# Shaping a nanobody against a bacterial monooxygenase

The target is a bacterial monooxygenase, or possibly one domain of it: MSAEQGTYDWVGIVMAKSAEGDSVARVLGRREDVEVIEQPSFWEIKARDRLVIDFDDVSEELGFEVDGYAIQHEMSTHYGRLVATDDALMLFSDPLEAMEHLSR

The binder starts as this nanobody: EVQLLESGGGLVQPGGSLRLSCAASGRIDLARFLAWFRQAPGKERELVSEIFLNSLKTYADSVKGRFTISRDNSKNTLYLQMNSLKPEDTAVYYCNARRGYGSDGFNYWGQGTLVTVSS

Here is the predicted structure of the unmutated complex.
Amino acid sequence: MSAEQGTYDWVGIVMAKSAEGDSVARVLGRREDVEVIEQPSFWEIKARDRLVIDFDDVSEELGFEVDGYAIQHEMSTHYGRLVATDDALMLFSDPLEAMEHLSR
Amino acid sequence: EVQLLESGGGLVQPGGSLRLSCAASGRIDLARFLAWFRQAPGKERELVSEIFLNSLKTYADSVKGRFTISRDNSKNTLYLQMNSLKPEDTAVYYCNARRGYGSDGFNYWGQGTLVTVSS
């Protein structure tokens, strides 16, 4: 356990530079509380405490419908607790917050 | 803060070309979105083209294949190459730099440069 109690934990995803990955990076990058790091072959996208990837936002950016499986296919890794719902992929640093979305 | 100054507008015949420049000063390194907008008389300002970070470029459908956005980080300058110009491209063109689309206040505009496409 870190000695710095109350420090925010990062959550994040690493996305391929594909149509889906580019769309996720640009959609999330519009939020000022999301950090996007561009690398030659991938995007790292991260935020403190939680990150939400809304399927409708990504679909609108792409010009066709995508779901969580399509987005996860382009995700090489993540950090934080990933929860897939009908409408979004969510990442949480707090496991209790993640559990609130698993049964609902 | 960021200051933006557009140049390169003018009068050109249909089918002609212009290159717009936007010279930036200040903390332009903090901008994640660099863009060109345009506003024709009596119309709303519209997005023409945008760069996200270093590589993701988007274009309005009406300009795809004719316009090219680019940047030169060593000169802090954003460019718009406009080819095959049409009368409907007539507008004041604005340079824009922002960190995001929220309310953090990092959103800066130039004063604009007029492009007129007429016979």

The site comprises a target helix (D22, A25, R26, G29, R30), the following loop (R31 to V34) and neighbouring strands (V36, E38, W43). The nanobody's CDR1 meets the end of the helix, CDR2 spans helix and strands, and CDR3 follows the loop.

All structures and binding outcomes here come from computation, and none is measured. Numbering is sequential along each chain, and residues belong to the binder unless marked as the target's. Each candidate is built from and compared with the working design, the best so far.

## 1. S55K and R99Q

Together, S55K and R99Q are predicted to diminish binding sharply. S55 in CDR2 hydrogen-bonds to target E38, while R99 in CDR3 only grazes target G29 and E32. The candidate has no reliable pose, and either substitution could be responsible.

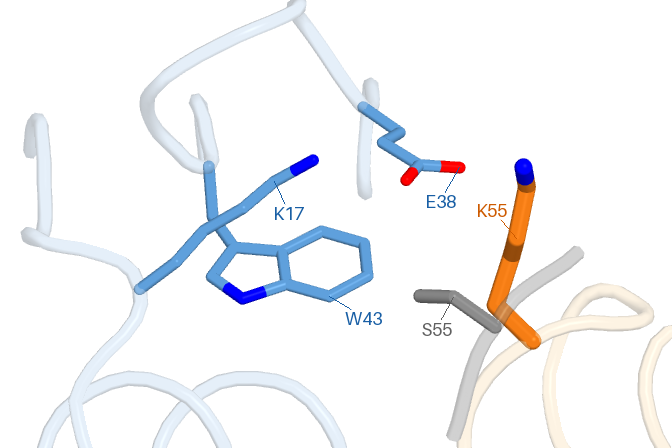
S55K near target K17, E38 and W43, with the old side chain gray, the new one orange and target residues blue. In every panel, a dashed line is a polar contact in that particular model; the text goes by what most predictions agree on, which may be fewer bonds.

## 2. F52K

F52K is expected to hurt badly. This CDR2 ring lies against target A25, R26, G29, V36 and W43, bridging helix and strands. Lysine gives no dependable complex, probably because it puts a charge on a largely nonpolar patch.

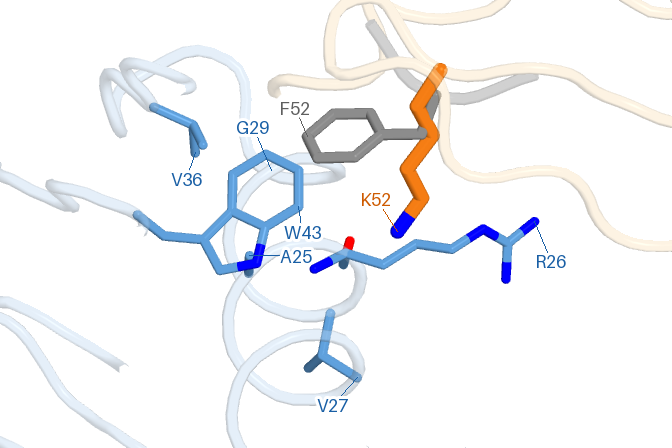
F52K overlaid on the earlier pose, near target A25, R26, G29, V36 and W43.

## 3. S55R

With S55R, the nanobody is far less likely to bind, by the model. Arginine could in principle turn serine's hydrogen bond with target E38 into a salt bridge, yet no convincing pose emerges. Size may matter more here than complementary charge.

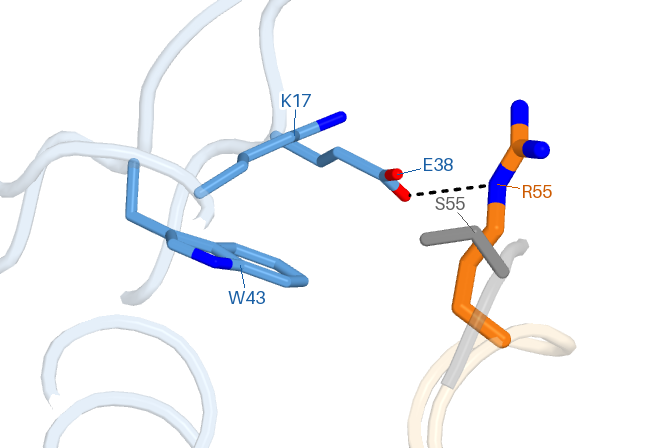
S55R beside target K17, E38 and W43.

## 4. N54G

N54G is predicted to diminish binding. N54 in CDR2 makes a backbone hydrogen bond to target E38, whereas glycine holds no lasting contact. Glycine has the same backbone atoms, so its flexibility is a plausible cause.

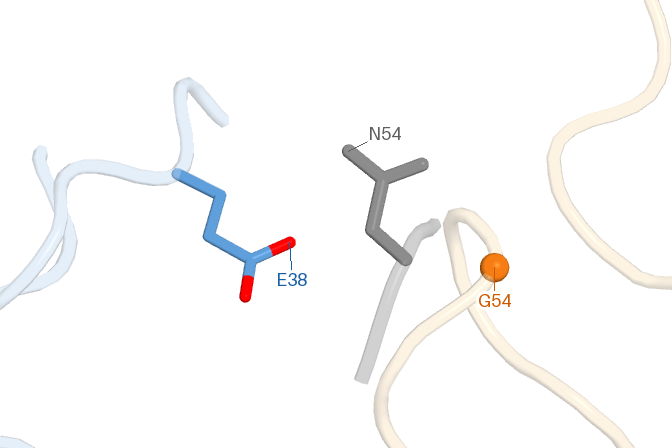
N54G beside target E38.

## 5. N54E

N54E is expected to help, and it enters the working design. Glutamate keeps the backbone bond to target E38 and also rests against that residue, although S103 and D104 lose backbone bonds to target E32. Since both glutamates are negative, packing or loop shape seems a likelier explanation than charge.

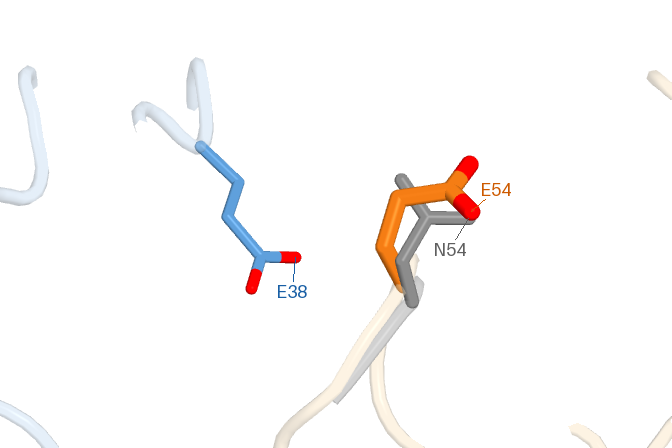
N54E beside target E38.

## 6. L56K and Y101W

By the model, L56K with Y101W makes binding much less likely. L56 in CDR2 touches target D22, R26 and W43; lysine keeps only D22, forming a salt bridge. In CDR3, tryptophan preserves tyrosine's packing and backbone bond with target R30.

Elsewhere, E50 gains a salt bridge to target R26, and D104 regains its backbone bond. Lost packing at 56 may outweigh these gains, but neither substitution is tested alone.

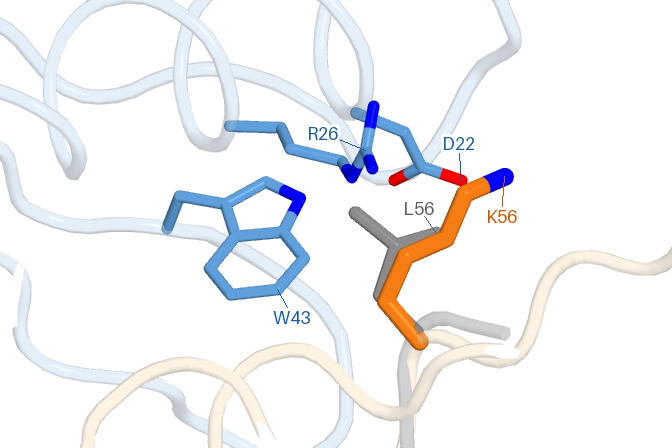
L56K among target D22, R26 and W43.

## 7. F33G and L56Y

Combining F33G and L56Y is expected to hurt severely. Glycine removes a CDR1 ring that lies against target G29 and R30, while tyrosine adds bulk where leucine meets target D22, R26 and W43. Either might explain why the candidate cannot be placed reliably.

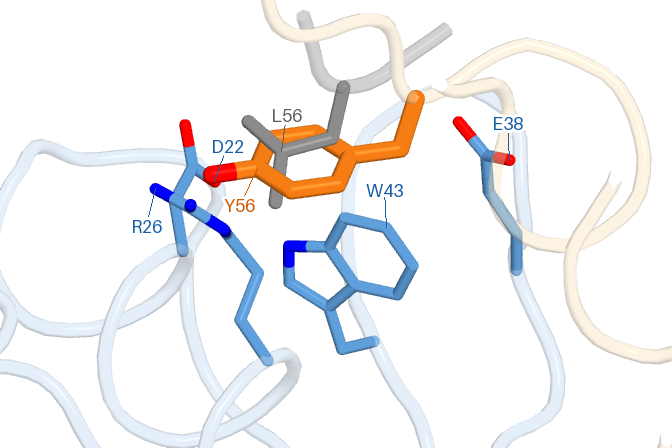
L56Y near target D22, R26, E38 and W43.

## 8. F52D

F52D is predicted to diminish binding greatly. A short carboxylate replaces the ring spanning the target's helix and strands, and the pose becomes uncertain. Both charges now fare poorly here, suggesting a need for nonpolar surface.

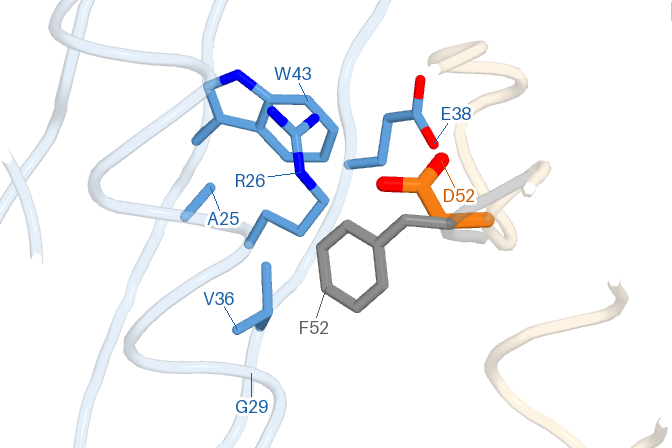
F52D overlaid on the earlier pose, near target A25, R26, G29, V36 and W43.

## 9. D104E

D104E leaves predicted binding about the same, so D104 stays. This CDR3 aspartate presses against the like-charged target E32, which glutamate scarcely brushes. Reduced repulsion and reduced packing may cancel.

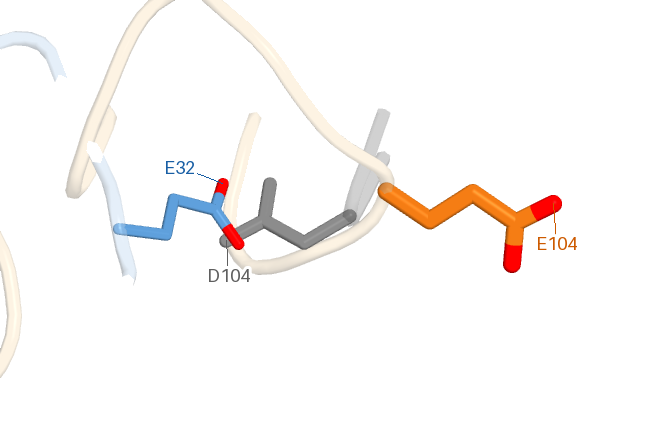
D104E beside target E32.

## 10. G100S

G100S is predicted to boost binding and is carried forward. Glycine in CDR3 only skims target R30 and E32. Serine settles against target E32, to which S103 and D104 regain their backbone bonds. A less flexible residue may steady the loop.

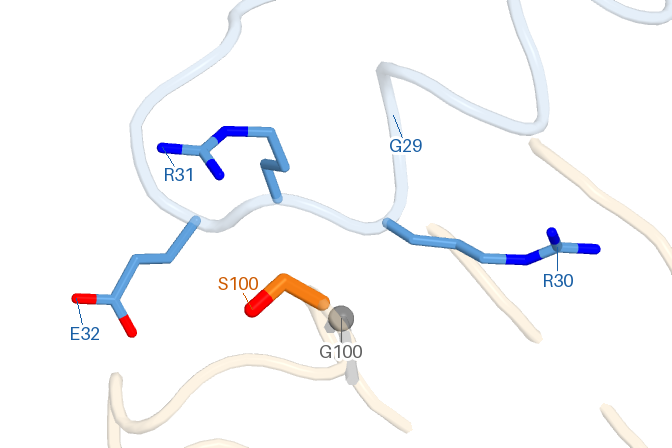
G100S near target G29, R30, R31 and E32.

## 11. F52V

The F52V candidate is far less likely to bind, by the model. Valine is nonpolar, yet it yields no trustworthy pose. It is probably too small to reach from target A25 and G29 across to V36 and W43 as the ring does.

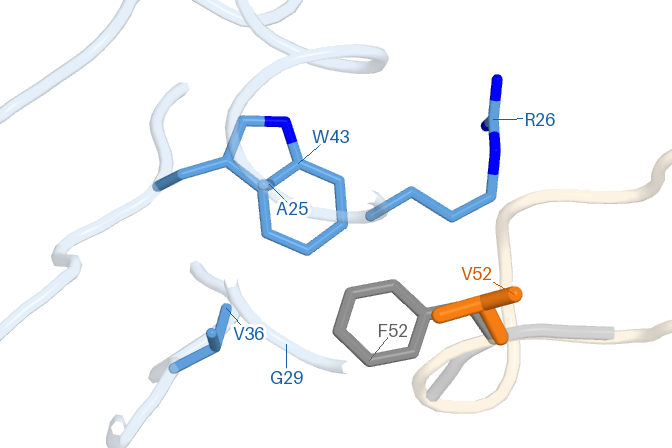
F52V overlaid on the earlier pose, near target A25, R26, G29, V36 and W43.

## 12. F52K and S103H

Pairing F52K with S103H is expected to hurt greatly. The ring at 52 goes again, along with a CDR3 serine that hydrogen-bonds to target E32, and no clear pose remains. F52K was already damaging alone, so this says little about histidine.

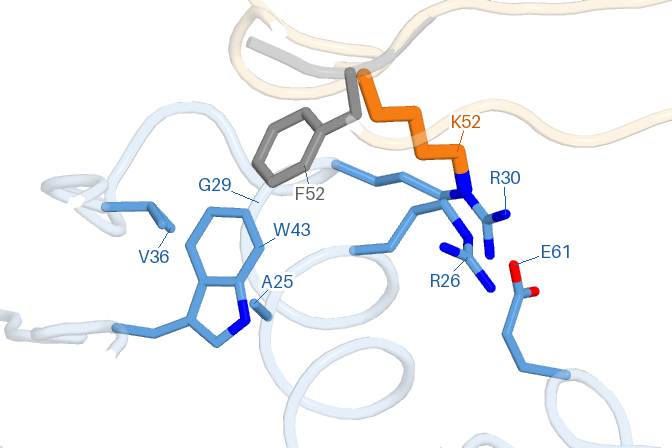
F52K overlaid on the earlier pose, near target A25, R26, G29, R30, V36 and W43.

## 13. R32K and G102D

R32K and G102D together are predicted to boost binding, and both join the working design. In CDR1, lysine keeps arginine's hydrogen bonds to the backbone of target G29, R31 and V34. In CDR3, where G102 now makes little contact, aspartate forms a salt bridge with target R31 and bonds to the backbone of target E32, despite the nearby negative charges of target E32 and D33.

R99 also gains a salt bridge to target E32, while S103 and D104 lose their backbone bonds and D104 no longer sits close to that charge. The new contacts cluster in CDR3, but the credit belongs to the pair.

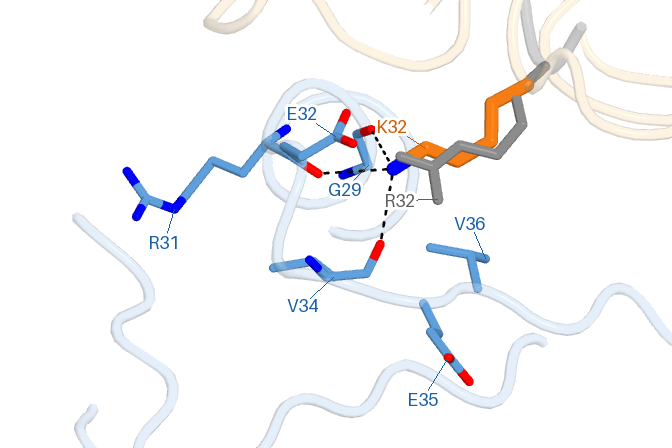
R32K near target G29, R31, E32 and V34.

## 14. L53Y

L53Y makes binding less likely, by the model. Tyrosine retains this CDR2 leucine's contacts with target V36 and E38, reaches target W43 and hydrogen-bonds to the backbone of target V36. However, S55 loses a backbone bond to target E38, and D102 its salt bridge. The larger ring may gain locally by unsettling other contacts.

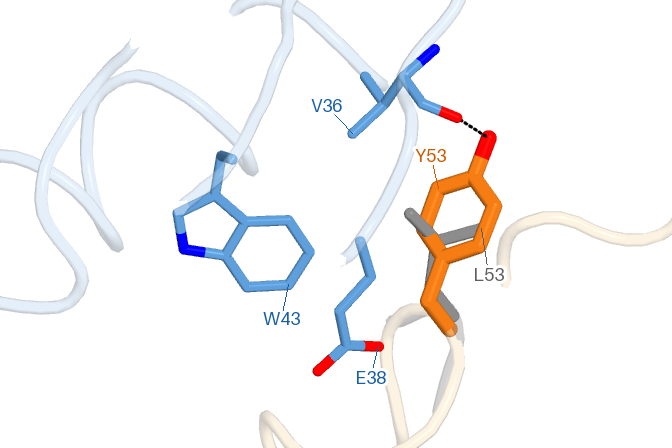
L53Y among target V36, E38 and W43.

## 15. S55P and R99G

S55P plus R99G is predicted to diminish binding steeply. Proline touches target E38 and W43, but lacks the hydroxyl and backbone NH that serine can offer for hydrogen bonds. Glycine gives up the salt bridge to target E32. The nanobody shifts, parting F52 from target W43 and costing L53 and E54 contacts with target E38. Both substitutions may contribute.

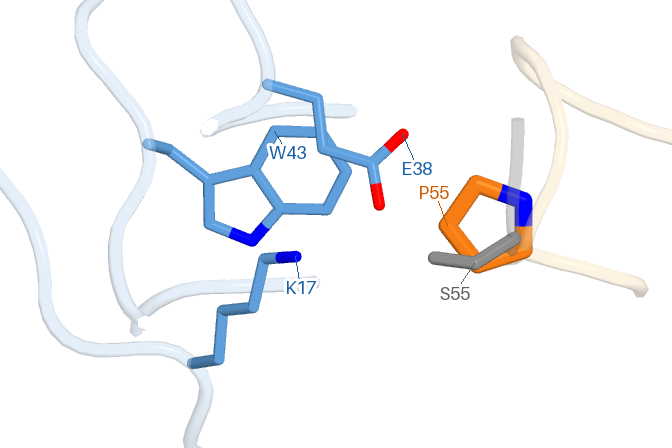
S55P beside target K17, E38 and W43.

## 16. L56Q

L56Q is expected to make little difference, and L56 is retained. Glutamine preserves the packing against target D22, R26 and W43 and hydrogen-bonds to the first two. Those bonds may only repay the cost of removing a polar group from water.

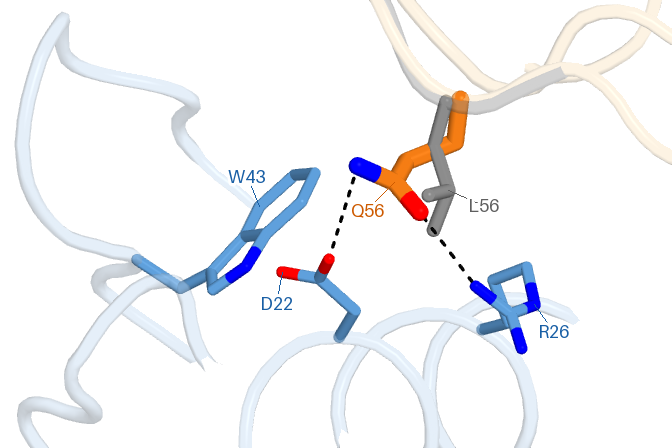
L56Q among target D22, R26 and W43.

## 17. E54G and D102S

With E54G and D102S, the candidate is much less likely to bind, by the model. Glycine at 54 again loses its hold on target E38, and L53 and S55 lose contacts there too. Serine keeps aspartate's packing on target R31 and its bond to the target E32 backbone, but not the salt bridge. Losses in the two loops may add up.

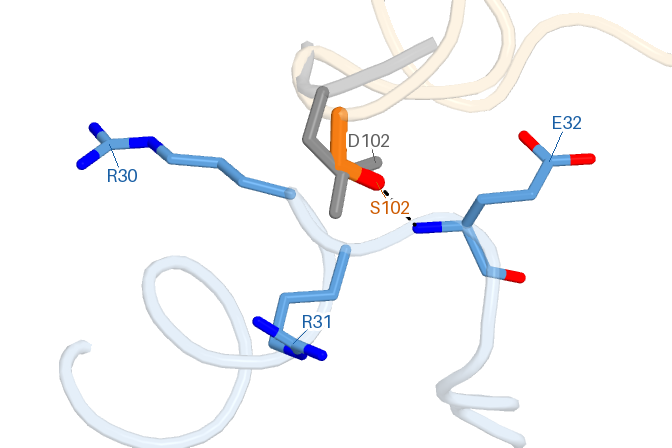
D102S near target R30, R31 and E32.

## 18. S55E and S100I

S55E together with S100I is expected to hurt badly. The serines hydrogen-bond to target E38 and E32 respectively, and their replacement leaves no credible pose. Charge repulsion at 55 or crowding at either position could be the cause.

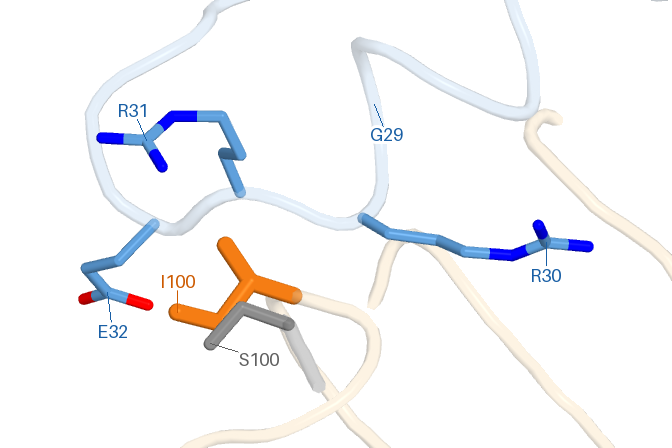
S100I overlaid on the earlier pose, near target G29, R30, R31 and E32.

## The final design and what the target wants

The best design carries R32K, N54E, G100S and G102D. By the model, it is far more likely to bind than the starting nanobody, and its interface is predicted with confidence.

Its sequence is: EVQLLESGGGLVQPGGSLRLSCAASGRIDLAKFLAWFRQAPGKERELVSEIFLESLKTYADSVKGRFTISRDNSKNTLYLQMNSLKPEDTAVYYCNARRSYDSDGFNYWGQGTLVTVSS

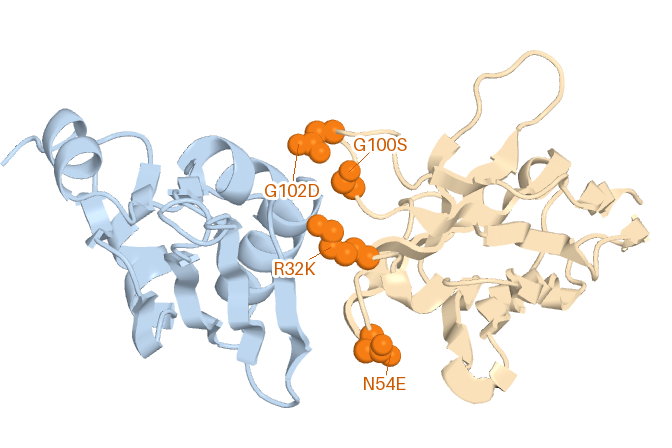
The final complex, with the target pale blue, the binder pale orange and the changed side chains as orange spheres.

Between the target's helix and strands, the predictions favor phenylalanine at 52, with leucine at 53. Position 56 accepts leucine or glutamine, both of which cover target D22, R26 and W43. Beside target E38, the preference is for glutamate at 54 and a small, hydrogen-bonding serine at 55.

At the end of the target helix, lysine or arginine at 32 bonds to the backbone, while rings at 33 and 101 rest on target R30, though none of these positions is varied alone. Along the charged target loop, the favored arrangement is polar: S100 and R99 meet target E32, and D102 pairs with target R31.

The predictions argue against charged or small residues at 52, tyrosine at 53, glycine at 54 and long, charged side chains at 55. They also suggest avoiding a new hydrogen bond or salt bridge that comes at the cost of established CDR2 contacts.